Side-chain swaps in a minibinder for a Paracoccus fistulariae tetratricopeptide repeat protein

A loop leucine, covered by the first two helices of the starting binder, was the most distinctive residue of this site on the tetratricopeptide repeat protein from Paracoccus fistulariae. The binder was a three-helix design of 67 residues. All structures and effects on binding came from computation, not experiment.

Target sequence: MQVFSETGCAHGNVISCSDEGMLIIAGLNPDGDLQRAVTLVQQGCDRDYARACTNLGYLHFTGTAVSQSPEKAASYYRRGCDGGSAAGCRNLGLMVAQGDVPQKGLPSVDELLDRACDLGDVTAC

Starting binder: KTAMEEFREELVRRQGDPDINLYGLAKLFLKLRKSGMSFEAAKKETFAALDKQVEEAKAVKAARKAQ

The predicted pose of the binder on its target:
């Protein structure tokens, strides 16, 4: 198991590119192409990278670089949570608790937060 | 390759698994820079925060698994 440049975005690694896209959106590249950065995050989620799905959910929740949509945010957070993203579970739980989306068809807030805790999110414990 | 590009690549390389809030770490770095901290000092603080998140996540997972 190695972390070399050959696994990075420069070599076309979808997961690394998705993470790079989020750093660009956050502002670590003032000249960065936000549309391309969103595409990179979407591609990571399309490949079932749970963190990418959670990140895409965050972008839709806040309307950062994409249109705000609580419905899309919850859907992407659910995909992230199901894929093992602690933040996806926590964020989805918080949205349900705050009434941003209905709970129907989703785990309870307690179940979502407990799963986030199990996945390593200390703030959900 | 610029210092910013190297910084982004290193953040991605070091994150690994557990689920790290890269967006939040980027915002922390930018906040530190805006407060007047040098690029290298802000980078060091950001990596310290990343390492702390990784260690906390590992500890929680271990404690939960032991139950």
């Amino acid at each position: 198991m190695q972390v070399f440049s050959e696994t990075g975005c420069a070599h076309g690694n979808v997961i690394s590119c998705s993470d790079e896209g989020m750093l660009i959106i956050a502002g670590l590249n003032p000249d960065g192409d936000l549309q391309r950065a969103v595409t990179l995050v979407q591609q990571g989620c399309d490949r079932d990278y749970a963190r990418a799905c959670t990140n895409l959910g965050y972008l839709h929740f806040t309307g950062t670089a994409v249109s705000q949509s609580p419905e899309k945010a919850a859907s992407y957070y659910r995909r992230g949570c199901d894929g093992g993203s602690a933040a996806g579970c926590r964020n989805l739980g918080l949205m349900v608790a705050q009434g941003d989306v209905p709970q129907k068809g989703l785990p309870s807030v307690d179940e979502l937060l407990d799963r986030a805790c199990d996945l390593g999110d200390v703030t959900a414990c | 390759k610029t210092a910013m590009e190297e910084f982004r690549e290193e953040l991605v390389r070091r994150q690994g698994d557990p689920d790290i809030n890269l967006y939040g770490l980027a915002k922390l770095f930018l906040k530190l820079r805006k407060s007047g901290m040098s690029f290298e000092a802000a980078k060091k603080e950001t990596f310290a925060a990343l390492d702390k998140q990784v260690e906390e996540a590992k500890a929680v997972k271990a404690a939960r698994k032991a139950q």

Each variant was built on the current lead, the best design up to that point. Residues belong to the binder unless assigned to the target; both chains had an Asp19.

(1) Glutamine in place of Val12, with tyrosine in place of Gly16, was flagged for a large predicted affinity loss. Val12 in helix 1 had rested against target Ser16 and Asp19, while loop residue Gly16 had no stable contact. The variant could not be placed reliably on the target. Lost valine packing or reduced loop flexibility may have been responsible.

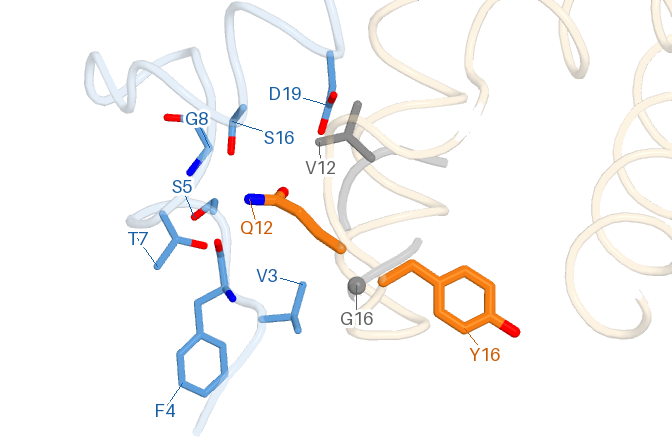
Gln12 and Tyr16 overlaid on the earlier pose near target Ser16 and Asp19, with old side chains gray, new ones orange and target residues blue. These views use one predicted model apiece and draw its polar contacts as dashes; the text goes by what most predictions agree on, which may be fewer bonds.

(2) With alanine in place of Glu9 and glutamate in place of Lys44, predicted affinity stood above that of the starting design. Position 9 in helix 1 only grazed target Glu20 before and after, and position 44 in helix 3 made no steady contact. Packing on target Glu20 shifted from Arg8 to Val12. Removing an acid near that glutamate may have eased repulsion, although neither swap was tested alone. Both were carried forward.

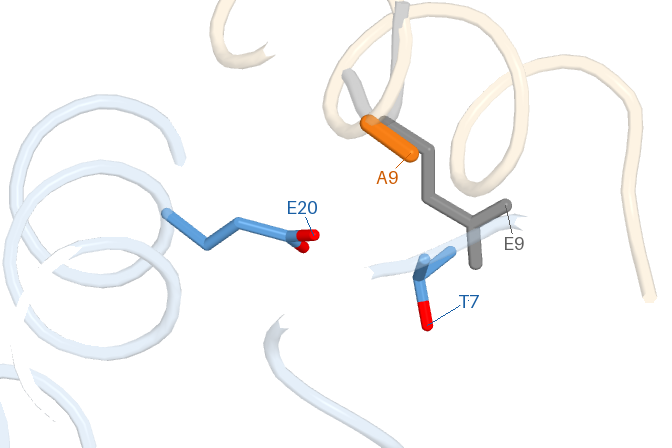
Alanine in place of Glu9, near target Thr7 and Glu20.

(3) With alanine in place of Leu11 and serine in place of Leu22, modelled affinity was far lower. Leu11 in helix 1 and Leu22 in helix 2 had both lain against target Leu23, with Leu22 also meeting target Asp19. No dependable binding arrangement emerged, possibly because the smaller side chains left the target leucine poorly covered.

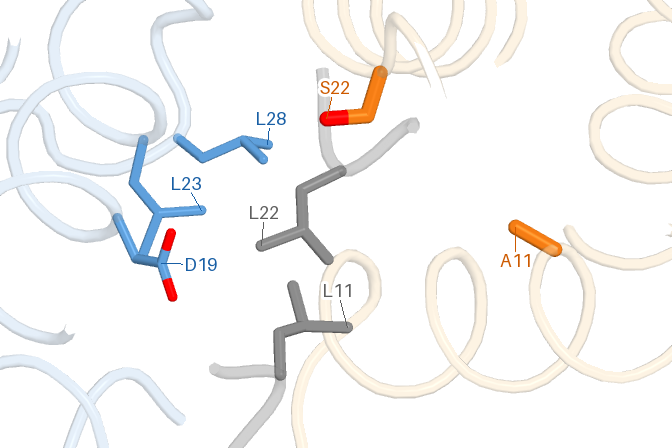
The Ala11 and Ser22 swaps, with target Asp19, Leu23 and Leu28.

(4) Lysine in place of Gln15, with tyrosine in place of Phe47, was predicted to favor complex formation. Gln15, at the end of helix 1, had hydrogen-bonded to target Asp19 and touched target Arg51. Lysine instead packed against that aspartate, formed a salt bridge with it and hydrogen-bonded to target Tyr49. Binder Asp19 also gained a salt bridge to target Arg51. Position 47 in helix 3 had no steady contact, so charge pairing seemed the likelier explanation, though it was not isolated. Both swaps entered the current lead.

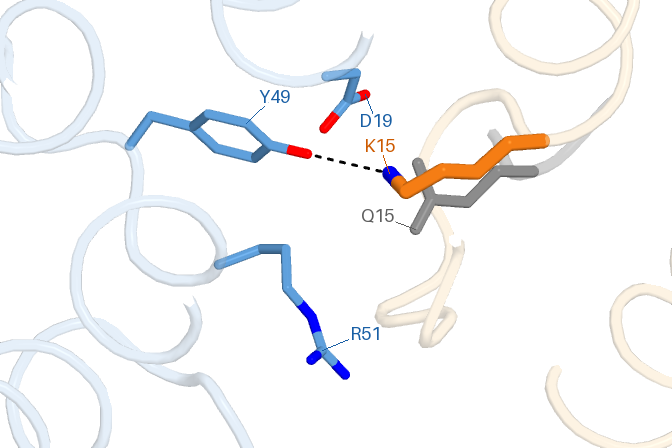
Lysine in place of Gln15, with target Asp19, Tyr49 and Arg51.

(5) Glutamine in place of Lys15, glutamate in place of Pro18 and alanine in place of Glu44 were expected to make binding neither appreciably stronger nor weaker. The salt bridges to target Asp19 and Arg51 disappeared, but Gln15 hydrogen-bonded to both residues, and loop residue Glu18 made a backbone hydrogen bond with the arginine. Helix 3 gained packing, though not through position 44. These additions may have offset the losses. The current lead was retained.

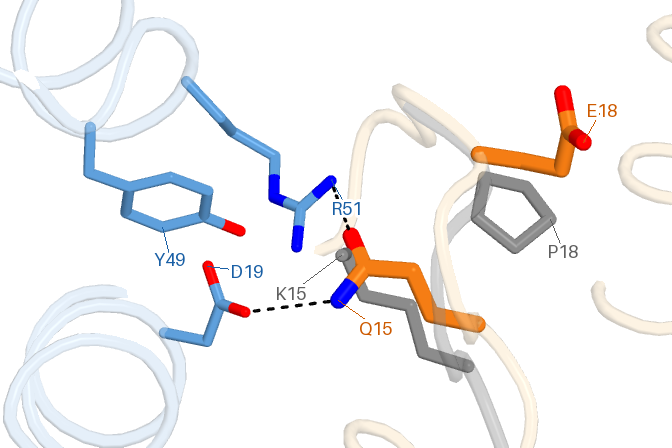
The Gln15 and Glu18 swaps, with target Asp19, Tyr49 and Arg51.

(6) Glutamate in place of Tyr23, with lysines in place of Val60 and Arg64, drew a flag for a large computed affinity loss. Tyr23 in helix 2 had nestled among target Met22, Ile25, Ala26 and Tyr58. In helix 3, Val60 had covered target Gly120 and Val122, while Arg64 made only glancing contact. The variant's placement was uncertain, plausibly because charges now faced largely nonpolar patches.

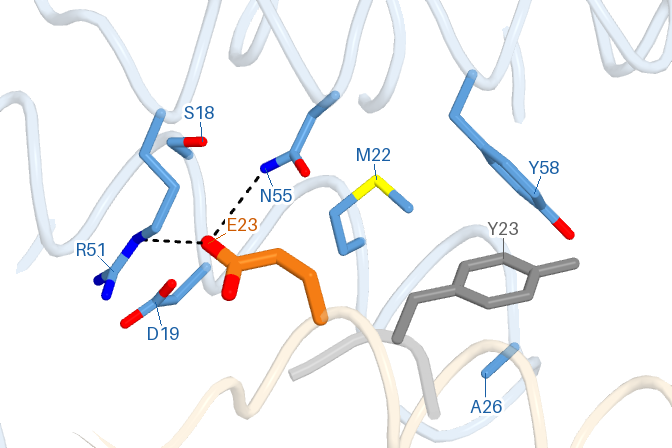
Glutamate in place of Tyr23, with target Met22, Ala26 and Tyr58.

(7) With asparagine in place of Ala9, glutamine in place of Asp19 and tryptophan in place of Ile20, predicted affinity stood far below that of the current lead. Binder Asp19 had tied the loop to target Arg51, Ser85 and the backbone of target Ala86, whereas Ala9 and Ile20 only brushed the target. No convincing complex was obtained. Loss of the aspartate's charge was a plausible cause, as was the bulk of tryptophan.

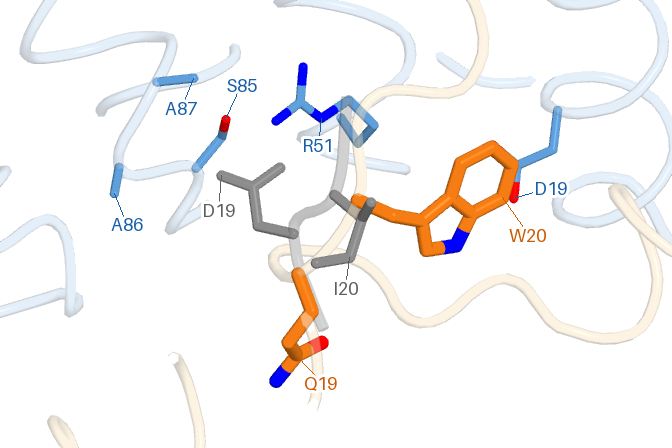
Gln19 and Trp20 overlaid on the earlier pose, near target Arg51, Ser85 and Ala86.

(8) With tyrosine in place of Ile20 and alanine in place of Val60, computed affinity was much lower. Tyr20 in the loop gained packing against target Arg51, while Ala60 kept target Gly120 but no longer reached target Val122. Helix 1 also lost packing against target Leu23 and Ile24. The new aromatic contact apparently could not compensate.

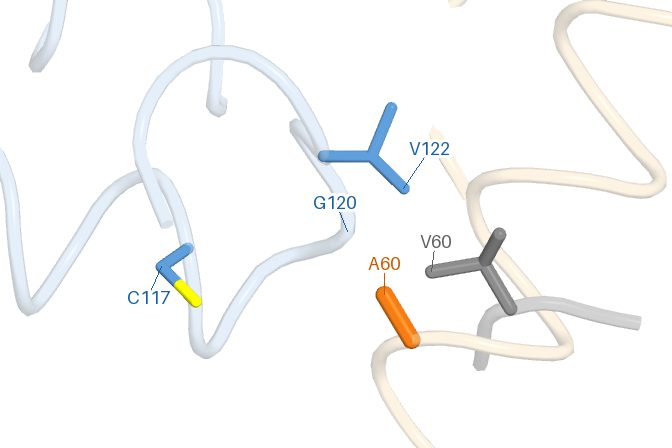
Alanine in place of Val60, with target Cys117, Gly120 and Val122.

(9) Tyrosine in place of Asp19, glutamine in place of Ala26 and methionine in place of Leu30 were predicted to strongly disfavor complex formation. Ala26 and Leu30 in helix 2 had both contacted target Leu28, the loop leucine. The variant had no trustworthy pose. Crowding there, or disruption of the polar network around binder Asp19, could have accounted for this.

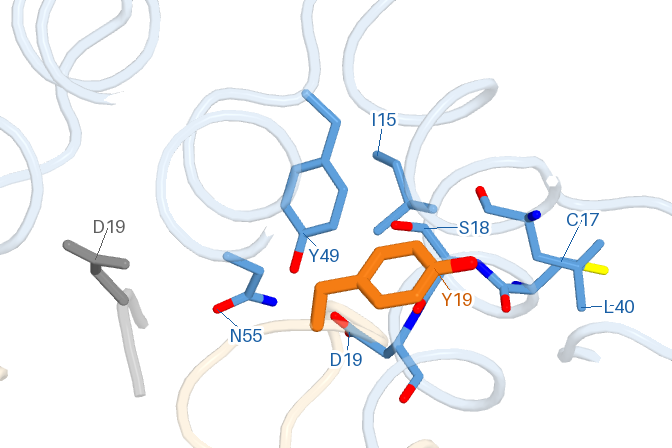
Tyr19 overlaid on the earlier pose, near target Ser18, Asp19 and Tyr49.

(10) Arginines in place of Lys15 and Lys61 were expected to make binding much weaker. Arg15 kept the salt bridge to target Asp19 and the hydrogen bond to target Tyr49, losing only the packing against the aspartate. Position 61 in helix 3 had no steady contact in either form. The contacts did not explain so large a decline.

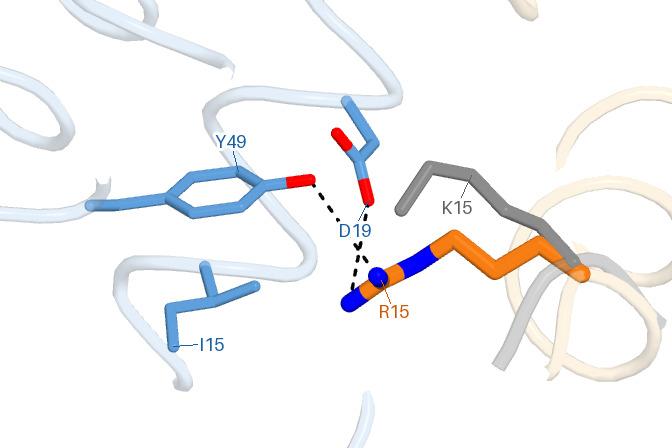
Arginine in place of Lys15, with target Ile15, Asp19 and Tyr49.

(11) Glutamate in place of Leu11, alanine in place of Ile20 and tyrosine in place of Leu30 were flagged for a large modelled affinity loss. Leu11 had covered target Leu23, Leu30 had lain on target Gly27 and Leu28, and Ile20 had been peripheral. No reliable complex resulted. A charge and a bulky ring may both have been poor substitutes for leucine on this nonpolar surface.

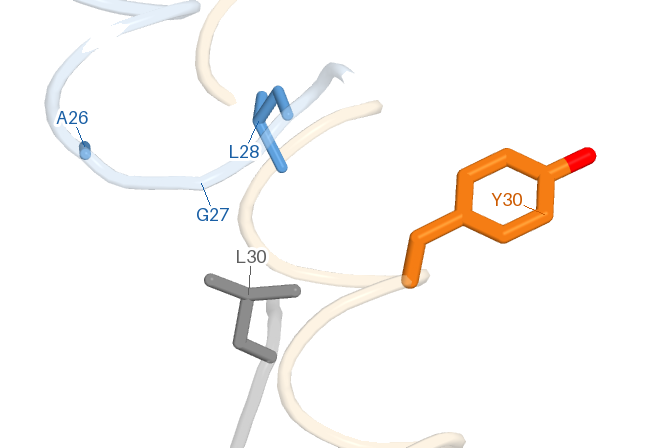
Tyr30 overlaid on the earlier pose, near target Ala26, Gly27 and Leu28.

(12) With arginine in place of Asp19 and serine in place of Arg64, predicted affinity stood far beneath that of the current lead. Arg64 had only skimmed the target around its Asp118, whereas binder Asp19 had paired with target Arg51. The new contacts could not be established, but reversing the charge opposite that arginine probably contributed.

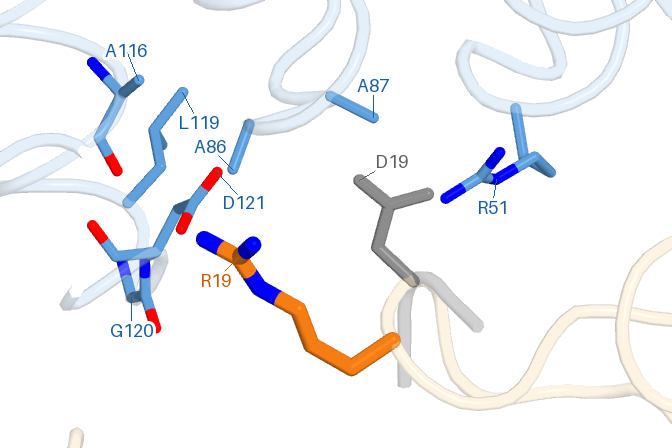
Arg19 overlaid on the earlier pose, near target Arg51, Ala86 and Ala87.

(13) With aspartate in place of Asn21, isoleucine in place of Leu25 and glycine in place of Ala26, modelled affinity was higher. Loop position 21 stayed at the fringe of target Arg51, and position 25 in helix 2 still lacked a steady contact. Gly26 traded alanine's packing on target Leu28 for light contact with target Leu23, Ala26 and Leu28. The contacts offered no clear explanation, although extra negative charge near the arginine may have helped. All three swaps were carried forward.

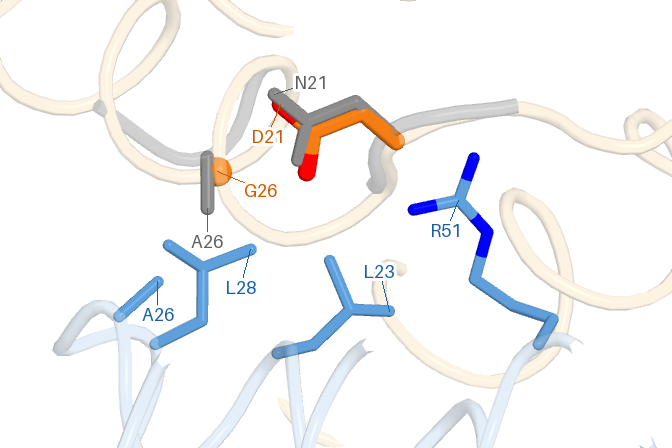
The Gly26 and Asp21 swaps, with target Leu23, Ala26, Leu28 and Arg51.

(14) Valine in place of Ala9, with leucine in place of Lys15, was computed to strongly disfavor complex formation. Val9 lost a faint contact with target Glu20. Leu15 leaned on target Arg51 and could not reproduce lysine's bonds to target Asp19 and Tyr49, and binder Asp19 lost its salt bridge. Nonpolar packing seemed a poor exchange for these charge pairs.

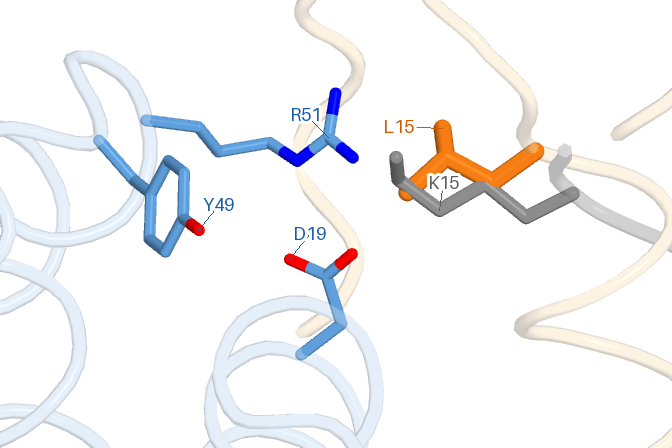
Leucine in place of Lys15, with target Asp19, Tyr49 and Arg51.

(15) Glutamine in place of Lys15 and asparagine in place of Asp21 were expected to make binding weaker. Gln15 rested on target Arg51 without bonding to target Asp19 or Tyr49, and Asn21 lost its light touch on the arginine. Backbone hydrogen bonding to that arginine moved from binder Asp19 to Gly16 and Asp17. Unlike in variant 5, glutamine supplied no replacement hydrogen bonds, which may explain the different outcome.

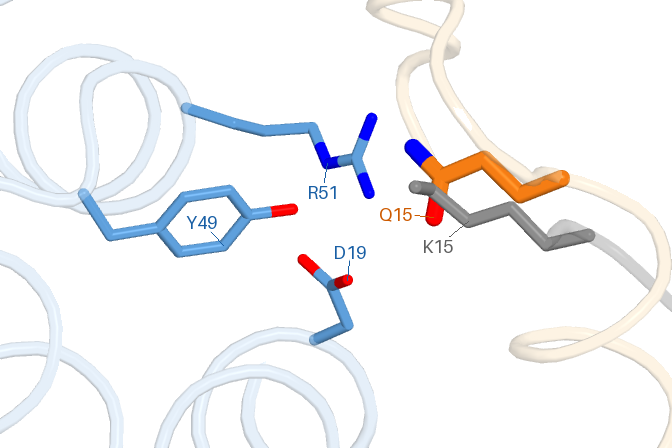
Glutamine in place of Lys15, with target Asp19, Tyr49 and Arg51.

(16) Lysine in place of Ala9, with glutamine in place of Asp19, was flagged for a large predicted drop in affinity. Lys9, like alanine, only grazed target Glu20. Gln19 touched target Arg51 and bonded to its backbone, but lost the salt bridge and the hydrogen bonds to target Ser85 and Ala86. Helix 3 contacts also thinned. The longer, neutral amide appeared unable to stand in for aspartate.

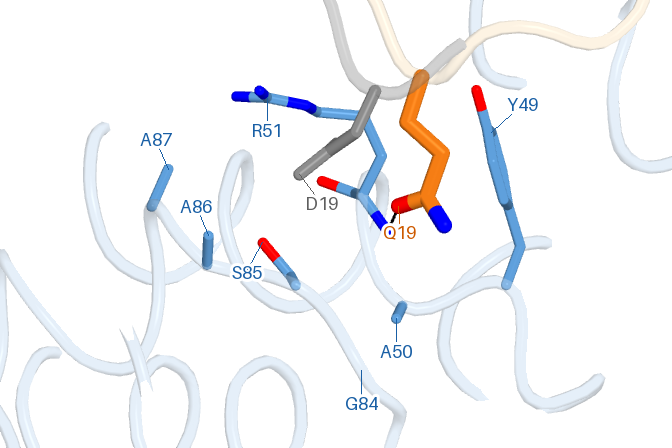
Glutamine in place of Asp19, with target Arg51, Ser85 and Ala86.

(17) With proline in place of Arg8, leucine in place of Lys15 and valine in place of Ile20, computed affinity stood far below that of the current lead. Arg8 had formed a salt bridge with target Glu20, stretched across target Leu23, Ile24 and Leu28, and bonded to the backbone of the last. No credible pose was found. Proline lacks that reach and may have distorted helix 1, while Leu15 removed another charge pair. Ile20 had made little contact.

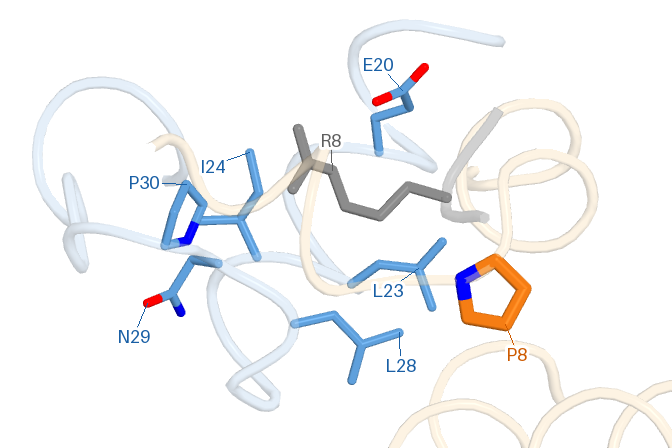
Pro8 overlaid on the earlier pose, near target Glu20, Leu23, Ile24 and Leu28.

Variant 13 was the best design overall, with a confidently modelled interface and predicted binding far better than at the start. It carried the swaps to Ala9, Lys15, Asp21, Ile25, Gly26, Glu44 and Tyr47.

Final binder: KTAMEEFRAELVRRKGDPDIDLYGIGKLFLKLRKSGMSFEAAKEETYAALDKQVEEAKAVKAARKAQ

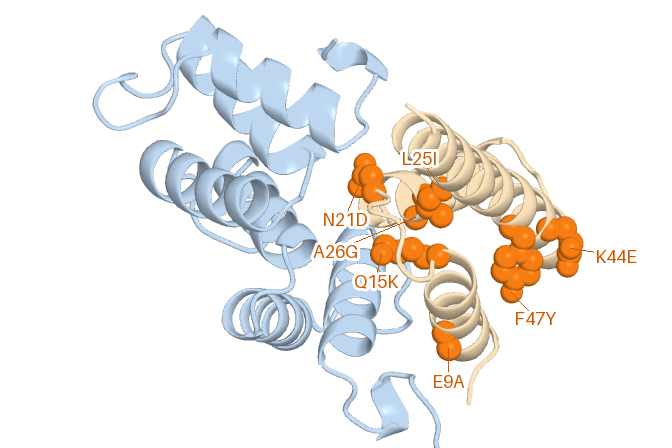
The final complex, with the target pale blue, the binder pale orange and side chains that differ from the start as orange spheres.

The predictions favored nonpolar cover for target Leu23 and Leu28, supplied by Met4, Phe7, Leu11, Leu22, Phe29 and Leu30, with aromatic Tyr23 against target Met22 and Tyr58 and valines at positions 12 and 60. They also favored complementary charges: Arg8 for target Glu20, Lys15 for target Asp19, and binder Asp19 for target Arg51. Arg64 paired with target Asp118 in the final model. Every variant replacing binder Asp19 fared far worse, and glutamine at position 15 matched lysine only alongside other swaps.

Because swaps came in groups, individual liabilities remained inferences. The predictions weighed against shrinking or charging the nonpolar contacts at positions 11, 22, 23 and 60, placing leucine or arginine at 15, adding bulky rings to the loop, and putting proline in helix 1.